Editing a minibinder against TsaE

The target was the tRNA threonylcarbamoyladenosine biosynthesis protein TsaE from Mycobacteriales, or possibly one domain of it: MAQQRRELPTVEDTEALGRELSADLTAGDLVVLDGPLGAGKTALTRGIADGLGVQGRVSSPTFVIARQHRAGAAAGAVPMVHVDAYRLGGDLDELDALDLDTDLQHAVVVVEWGLGVVEHLADRHLRVRLSREPESDVRTAVWEWVE

The starting design was a minibinder of 94 residues: MRKIPSLEFEDENGNTIVLYYTRKLNPNARARLIRKGYELARRRYEEDKSVSFSELLDEYLEKLGRDYYEAYDENLSDEEAEEIADEIIKKAEQ

Predicted starting complex, target first:
Amino acid sequence: MAQQRRELPTVEDTEALGRELSADLTAGDLVVLDGPLGAGKTALTRGIADGLGVQGRVSSPTFVIARQHRAGAAAGAVPMVHVDAYRLGGDLDELDALDLDTDLQHAVVVVEWGLGVVEHLADRHLRVRLSREPESDVRTAVWEWVE
Amino acid sequence: MRKIPSLEFEDENGNTIVLYYTRKLNPNARARLIRKGYELARRRYEEDKSVSFSELLDEYLEKLGRDYYEAYDENLSDEEAEEIADEIIKKAEQ
Repeated sequence: MAQQRRELPTVEDTEALGRELSADLTAGDLVVLDGPLGAGKTALTRGIADGLGVQGRVSSPTFVIARQHRAGAAAGAVPMVHVDAYRLGGDLDELDALDLDTDLQHAVVVVEWGLGVVEHLADRHLRVRLSREPESDVRTAVWEWVE
Repeated sequence: MRKIPSLEFEDENGNTIVLYYTRKLNPNARARLIRKGYELARRRYEEDKSVSFSELLDEYLEKLGRDYYEAYDENLSDEEAEEIADEIIKKAEQ
């Protein structure tokens, strides 16, 4: 799958991309979000969650490690598990304790800070790399399916 | 089958909020702080419904979590971590 790129001038553009990406996601799919603090990882996750039709507000999981979002009432809604791997520090025992491979049987799993940590959980994953433009608040997203 | 602890709450619309946290770094102290964040958010929401409960919950969890990590030392005993949580809770009640 070819790498794709988009400029994201506003947070709403980031959320809109998330909704767009969600059209290609179903239970069993792993999304790995990479990028510095403030690059829009949580905003993108909000867009994905909106497109999947999940319950509950999506916010940065700064203190907690993971948050489960059940499917909402809409037909075709897909549950999502939102993980922030930053606090795990690469601790494979803690990652294993999250039991994310079980979640993948029933949900889309979105992992912030998951690069190098979670890729083994799925045969393929959607990698999204977010960056900030040095001279503005414009973000850039680069994404691809990785096997 | 999840081996990591979790807490469940409901938001103002009846939606379930499930929060997972690490069993490292004194999970009991974490659970107490998460419950306190929920309590504070609910109290504030009852005073002023112009901000959603879920936003209030996120704000209090961020604040209490930041306070915990600023005070935390990886070498602390469980009892010392509980004392840190006590101090944070006391401050939050003021």

The site on the target included a strand from Ile65 to Gln68, a preceding loop carrying Arg57, Ser59, Phe63 and Val64, and a largely helical stretch from Arg87 to Leu98 containing the acidic Asp91, Asp93 and Glu94. Every structure and change in binding described here was predicted, and none was measured. Edited residues always belong to the binder.

1. The first candidate, Asp58Asn + Tyr69Lys, removed an acid and added a base in helix 2. The starting design had no reliable placement on the target, so neither old residue had assignable contacts. Predicted binding was essentially unchanged. The placement stayed uncertain, and the edits were dropped.

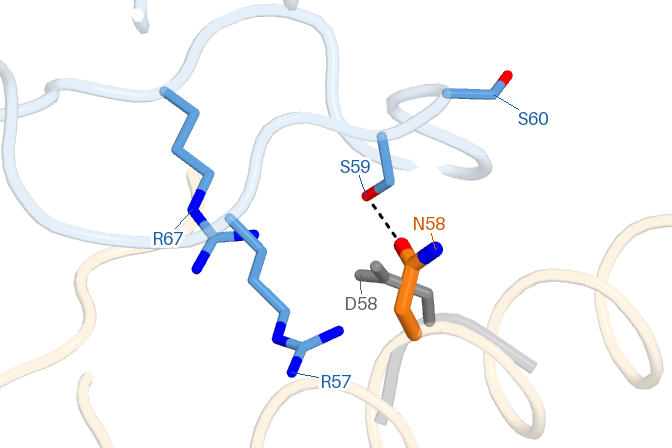
Asp58Asn is shown near target Arg57, Ser59 and Arg67, with the old side chain gray, the new one orange and target residues blue. Only one of the repeated predictions is pictured each time, with dashes for its possible hydrogen bonds; the text goes by what most predictions agree on, which may be fewer bonds.

2. Leu19Gly + Asp58Tyr changed strand 2 and helix 2, again with no known contacts to go on. Predicted binding was weaker. No convincing pose emerged to explain this, although glycine generally destabilizes strands.

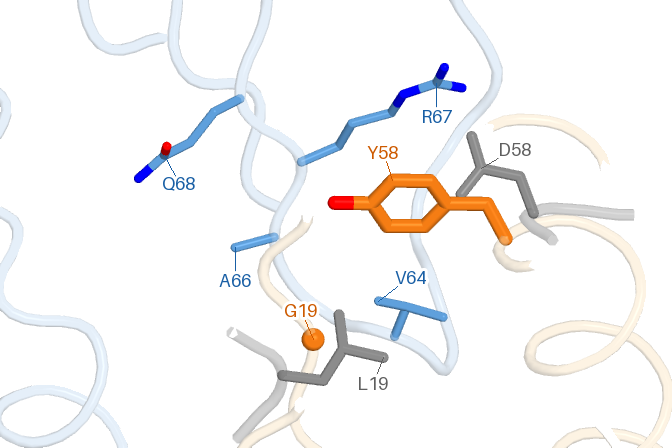
Leu19Gly + Asp58Tyr is shown with target Val64, Ala66, Arg67 and Gln68, with the old binder laid onto the new pose.

3. Ile34Phe + Leu61Lys replaced an aliphatic residue in each of helices 1 and 2, neither with a known partner. The pair was expected to reduce affinity. This candidate could not be placed reliably either, leaving the cause unknown.

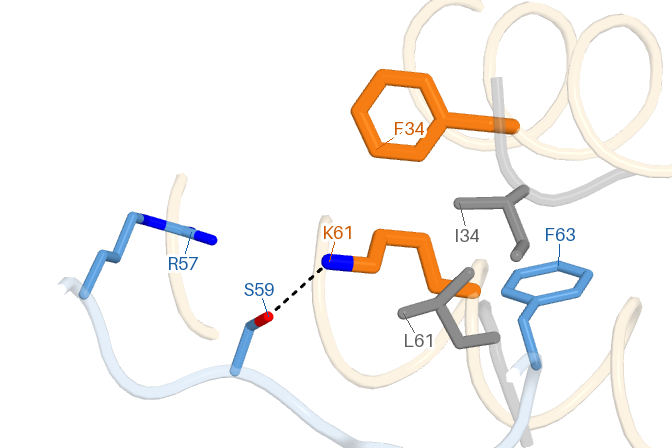
Ile34Phe + Leu61Lys appears with target Arg57, Ser59 and Phe63, with the old binder superimposed on the new pose.

4. Ile4Ser + Tyr20Leu shrank a loop residue and a strand 2 residue in the still unplaced starting design. Predicted binding was stronger, and this became the best design so far. A defined pose appeared, with Ser4 making a backbone hydrogen bond to target Ala97 and resting against Leu98. Leu20 paired its backbone with target Ile65 and Ala66 and lay against Ala66, Gln68 and Leu98. The smaller side chains may have let the backbones meet, but neither edit was tested alone.

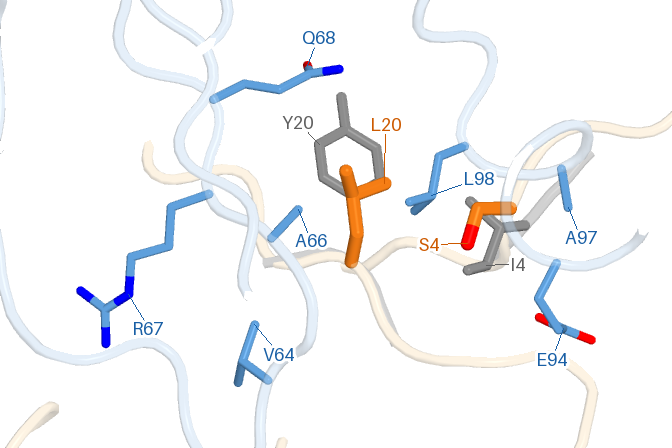
Ile4Ser + Tyr20Leu is shown among target Ala66, Gln68, Ala97 and Leu98.

5. In Lys3Arg + Arg30Trp, the old loop lysine had grazed target Ala97 and Asp99, while Arg30 in helix 1 had leaned on target Phe63 and hydrogen-bonded to its backbone. The pair was expected to enhance affinity greatly and was kept. Arg3 only brushed target Ala97, and Trp30 lay against target Phe63. Binder Glu62 and Arg66 also reached that ring, while binder Leu33, Ile34 and Tyr68 left it. This repacking may account for the gain, though the two edits cannot be separated.

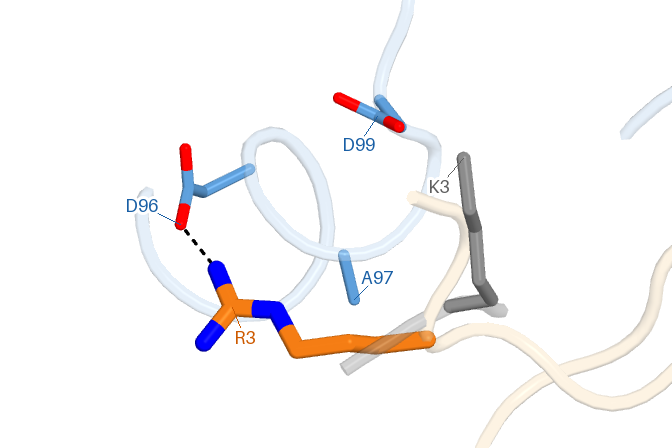
Lys3Arg is shown beside target Asp96, Ala97 and Asp99.

6. Glu55Val + Glu62Asp altered helix 2, where Glu55 had formed a salt bridge with target Arg57 and Glu62 had touched target Phe63. The edits were predicted to be tolerated, without benefit, and were not kept. Val55 scarcely reached target Arg57, while Asp62 still met the ring, suggesting that this salt bridge was dispensable.

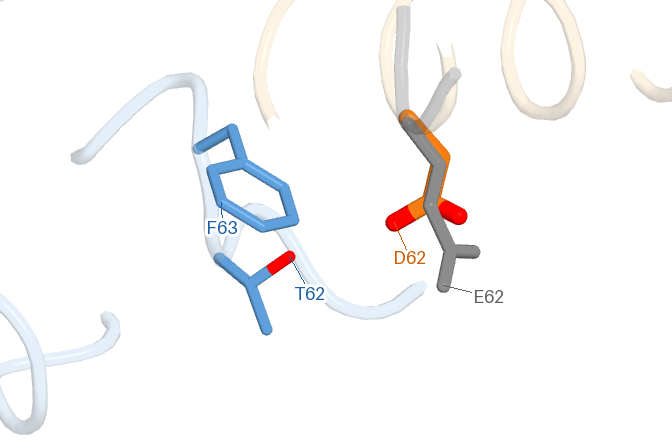
Glu62Asp is shown next to target Thr62 and Phe63.

7. Lys24Phe + Asp58Glu changed two charged residues. Loop residue Lys24 had bridged to target Asp91 and touched Glu94, and Asp58 had bridged to target Arg67 and hydrogen-bonded to Ser59. Predicted binding was far weaker. Phe24 touched target Glu94 and made a backbone hydrogen bond to it, while Glu58 merely rested on target Ser59. Binder Ser4 also lost a hydrogen bond to the target Ala97 backbone. Losing both salt bridges probably contributed, and at position 58 keeping the charge had not preserved the contacts.

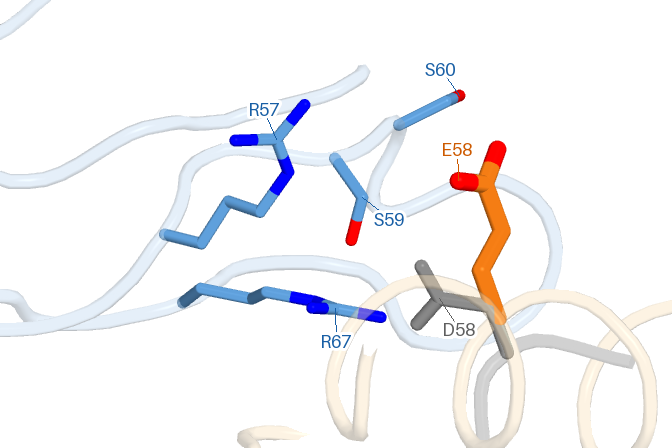
Asp58Glu is shown with target Arg57, Ser59, Ser60 and Arg67.

8. Tyr21Val + Arg66His replaced a loop tyrosine that had grazed target Ile65 and a helix 2 arginine that had lain against target Phe63. The combination was predicted to be damaging. Val21 had no persistent contact, and His66 still met the ring. Such small differences do not explain the loss.

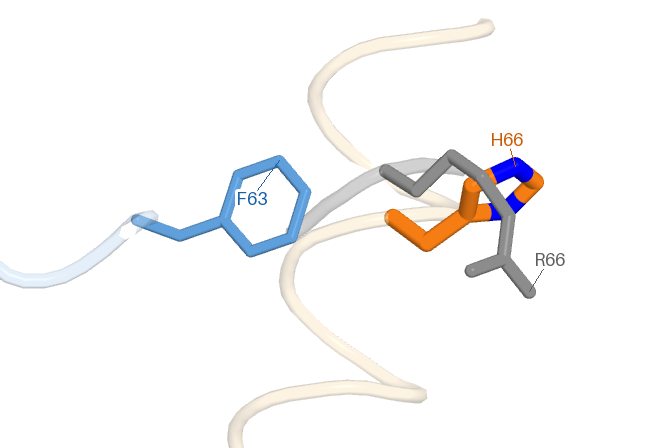
Arg66His is shown beside target Phe63.

9. Before Arg23Ala + Tyr69Glu, the loop arginine had lightly touched target Asp93, Glu94 and Ala97, and the helix 2 tyrosine had packed against target Phe63 and Arg87. These edits were expected to reduce affinity. Ala23 made a backbone hydrogen bond to target Glu94, and Glu69 bridged to target Arg87 but left Phe63. The new ion pair may have been a poor trade for aromatic packing.

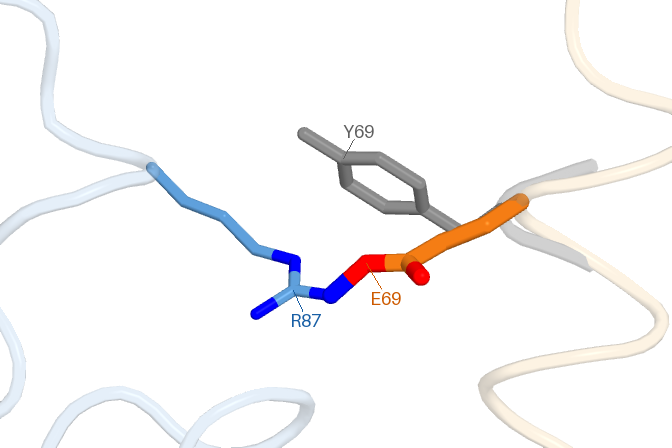
Tyr69Glu appears with target Arg87, with the old binder overlaid on the new pose.

10. Thr22Ser removed a methyl group from a loop residue that had hydrogen-bonded to target Glu94. This single edit was predicted to be advantageous and was carried forward. Ser22 kept the hydrogen bond, so the contacts offer no clear reason, but an unbranched side chain may have fitted more easily.

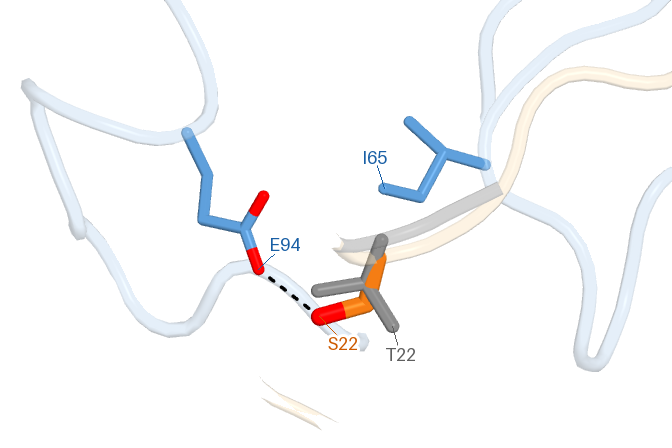
Thr22Ser is shown with target Ile65 and Glu94.

11. Trp30Gln + Leu57Phe exchanged the tryptophan lying on target Phe63 and a helix 2 leucine with no lasting target contact. Predicted binding was stronger, making this the best design so far. Gln30 still met target Phe63, and binder Leu33 and Ile34 returned to that ring, while Phe57 found no steady partner on the target. Binder Arg2 and Arg3 lost polar contacts with target Ala97, Leu98 and Asp103. Helix 1 may have settled better, through either edit, and position 30 evidently did not need a ring.

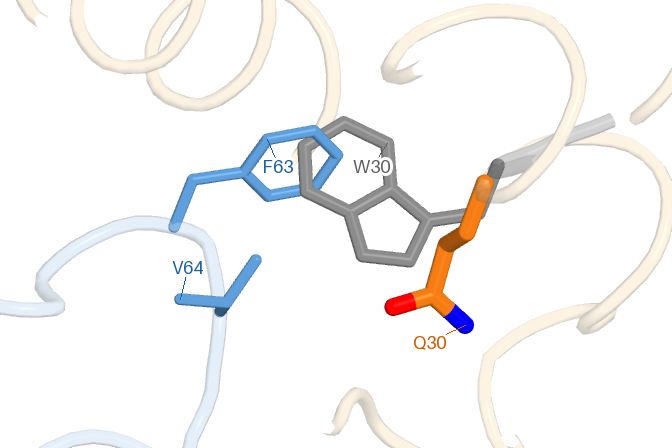
Trp30Gln is shown near target Phe63 and Val64.

12. Ser4Ile + Ser22His enlarged two serines. Ser4 had hydrogen-bonded to the backbone of target Ala97 and Leu98, and Ser22 to target Glu94. The candidate was expected to reduce affinity sharply. Ile4 retained the backbone pairing and touched target Ile65, Ala97 and Leu98, but lacked serine's other hydrogen bonds, and His22 only rested on target Glu94. Binder Arg23 and Lys24 formed salt bridges with that glutamate, while Lys24 lost its bridge to target Asp93. Bulk seemed a poor substitute for small hydroxyl groups.

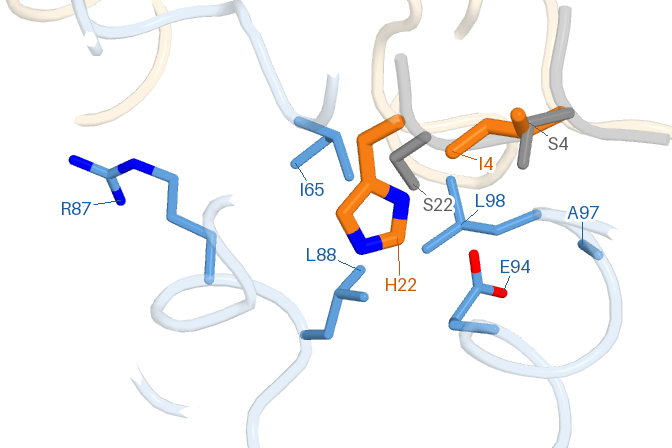
Ser4Ile + Ser22His is shown among target Ile65, Glu94, Ala97 and Leu98.

13. Leu20Tyr + Leu64Phe changed the leucine paired with the target strand and a helix 2 leucine without a steady target contact. Predicted binding stayed level, and neither edit was adopted. Tyr20 preserved the pairing and added a hydrogen bond to target Gln68, Phe64 reached target Phe63, and binder Arg2 and Arg3 gained salt bridges. These extra contacts apparently brought little net benefit.

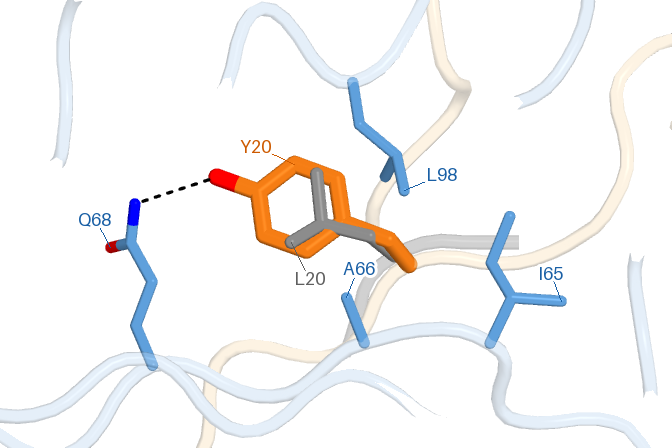
Leu20Tyr is shown with target Ile65, Ala66, Gln68 and Leu98.

14. Leu20Tyr + Phe53Leu combined the same strand edit with one at a helix 2 residue that had no regular target contact. It was predicted to be tolerated but no better, and was set aside. Tyr20 again hydrogen-bonded to target Gln68, and Leu53 stayed clear. Backbone pairing probably mattered more at position 20 than the choice between these side chains.

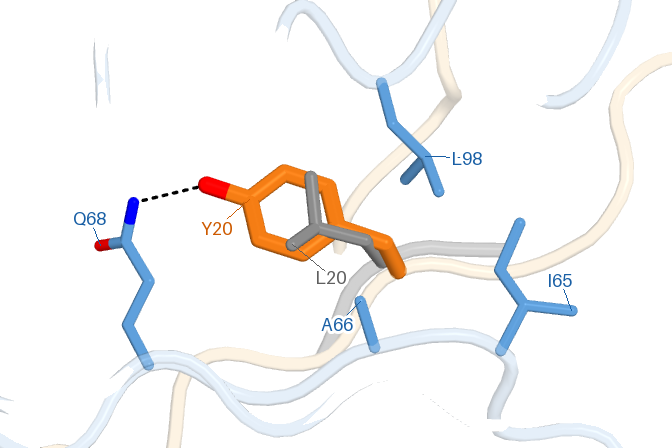
Leu20Tyr appears in this candidate alongside target Ile65, Ala66, Gln68 and Leu98.

15. Lys24Asn + Leu61Trp replaced the lysine, by then bridging target Asp91 and Asp93, and a helix 2 leucine that had brushed target Phe63 and Arg67. Predicted binding was weaker. Asn24 hydrogen-bonded to target Asp91 and Glu94. Trp61 lay on target Phe63 and Val64, while binder Gln30, Leu33 and Ile34 lost that phenylalanine. Either the lost charge or displacement of helix 1 could have been responsible.

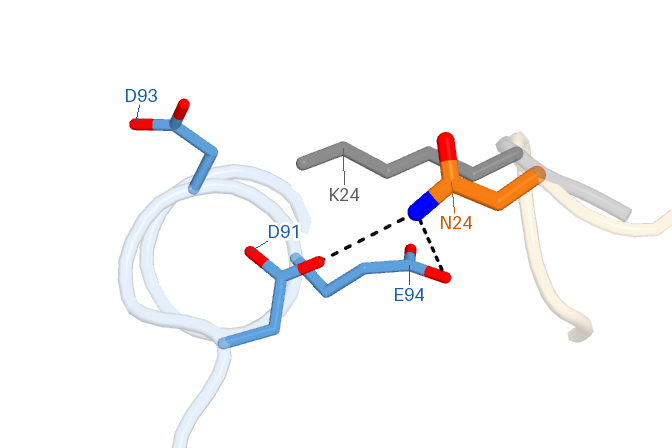
Lys24Asn is shown with target Asp91, Asp93 and Glu94.

16. Ser4Asp + Ser22Asp put acids in place of the serines that had hydrogen-bonded to target Ala97, Leu98 and Glu94. The pair was predicted to be severely damaging. Both aspartates sat close to target Glu94, binder Arg23 lost its backbone bond to that residue, and binder Lys24 lost its bridge to target Asp93. Repulsion from the acidic patch was the likely cause.

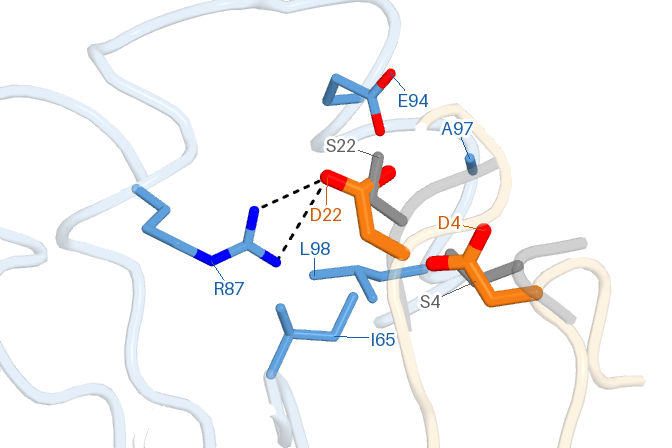
Ser4Asp + Ser22Asp is shown among target Ile65, Glu94, Ala97 and Leu98.

17. Lys24Tyr + Ser54Asp changed the lysine bridging target Asp91 and Asp93 and a helix 2 serine touching target Arg57. The edits were expected to reduce affinity. Tyr24 lay against target Asp93 and Glu94, Asp54 touched target Arg57 without forming a salt bridge, and binder Arg23 lost its backbone bond to target Glu94. Removing the positive charge was again a plausible cause.

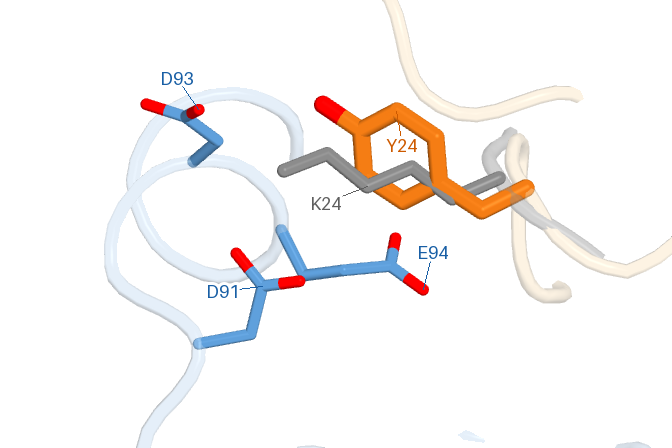
Lys24Tyr is shown beside target Asp91, Asp93 and Glu94.

The best design overall was candidate 11, which differed from the start by Lys3Arg + Ile4Ser + Tyr20Leu + Thr22Ser + Arg30Gln + Leu57Phe. Its interface was modelled with confidence, and its predicted binding was far stronger than that of the starting design.

Its sequence was: MRRSPSLEFEDENGNTIVLLYSRKLNPNAQARLIRKGYELARRRYEEDKSVSFSELFDEYLEKLGRDYYEAYDENLSDEEAEEIADEIIKKAEQ

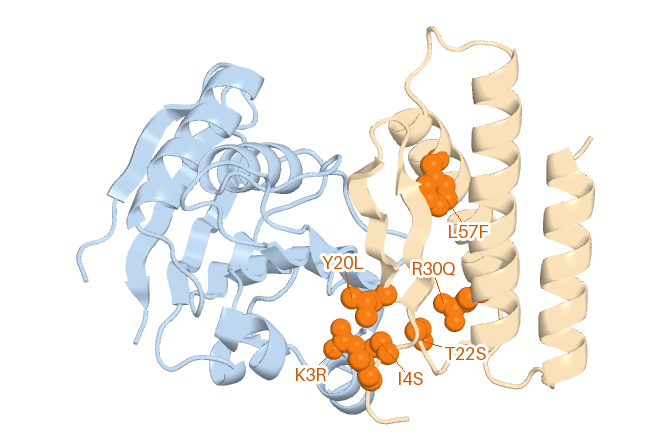
The whole final complex is shown with the target pale blue, the binder pale orange and the side chains that differ from the start as orange spheres.

The predictions favored a binder that paired its backbone with the target strand through Val18 and position 20, where leucine and tyrosine both served. Facing target Asp91 to Leu98, they favored small hydroxyl side chains at binder positions 4 and 22 and a positive lysine at 24. Target Phe63 was covered by binder Gln30, the aliphatic Leu33 and Ile34, and the aromatic Tyr69, while the short acid at binder position 58 engaged target Arg57, Ser59 and Arg67.

The predictions disfavored candidates with acids or bulk at binder positions 4 and 22, an uncharged residue at 24, glutamate at 58 or 69, or tryptophan at 61. Only Thr22Ser was tested alone, so the other preferences are inferences from paired edits and modelled contacts.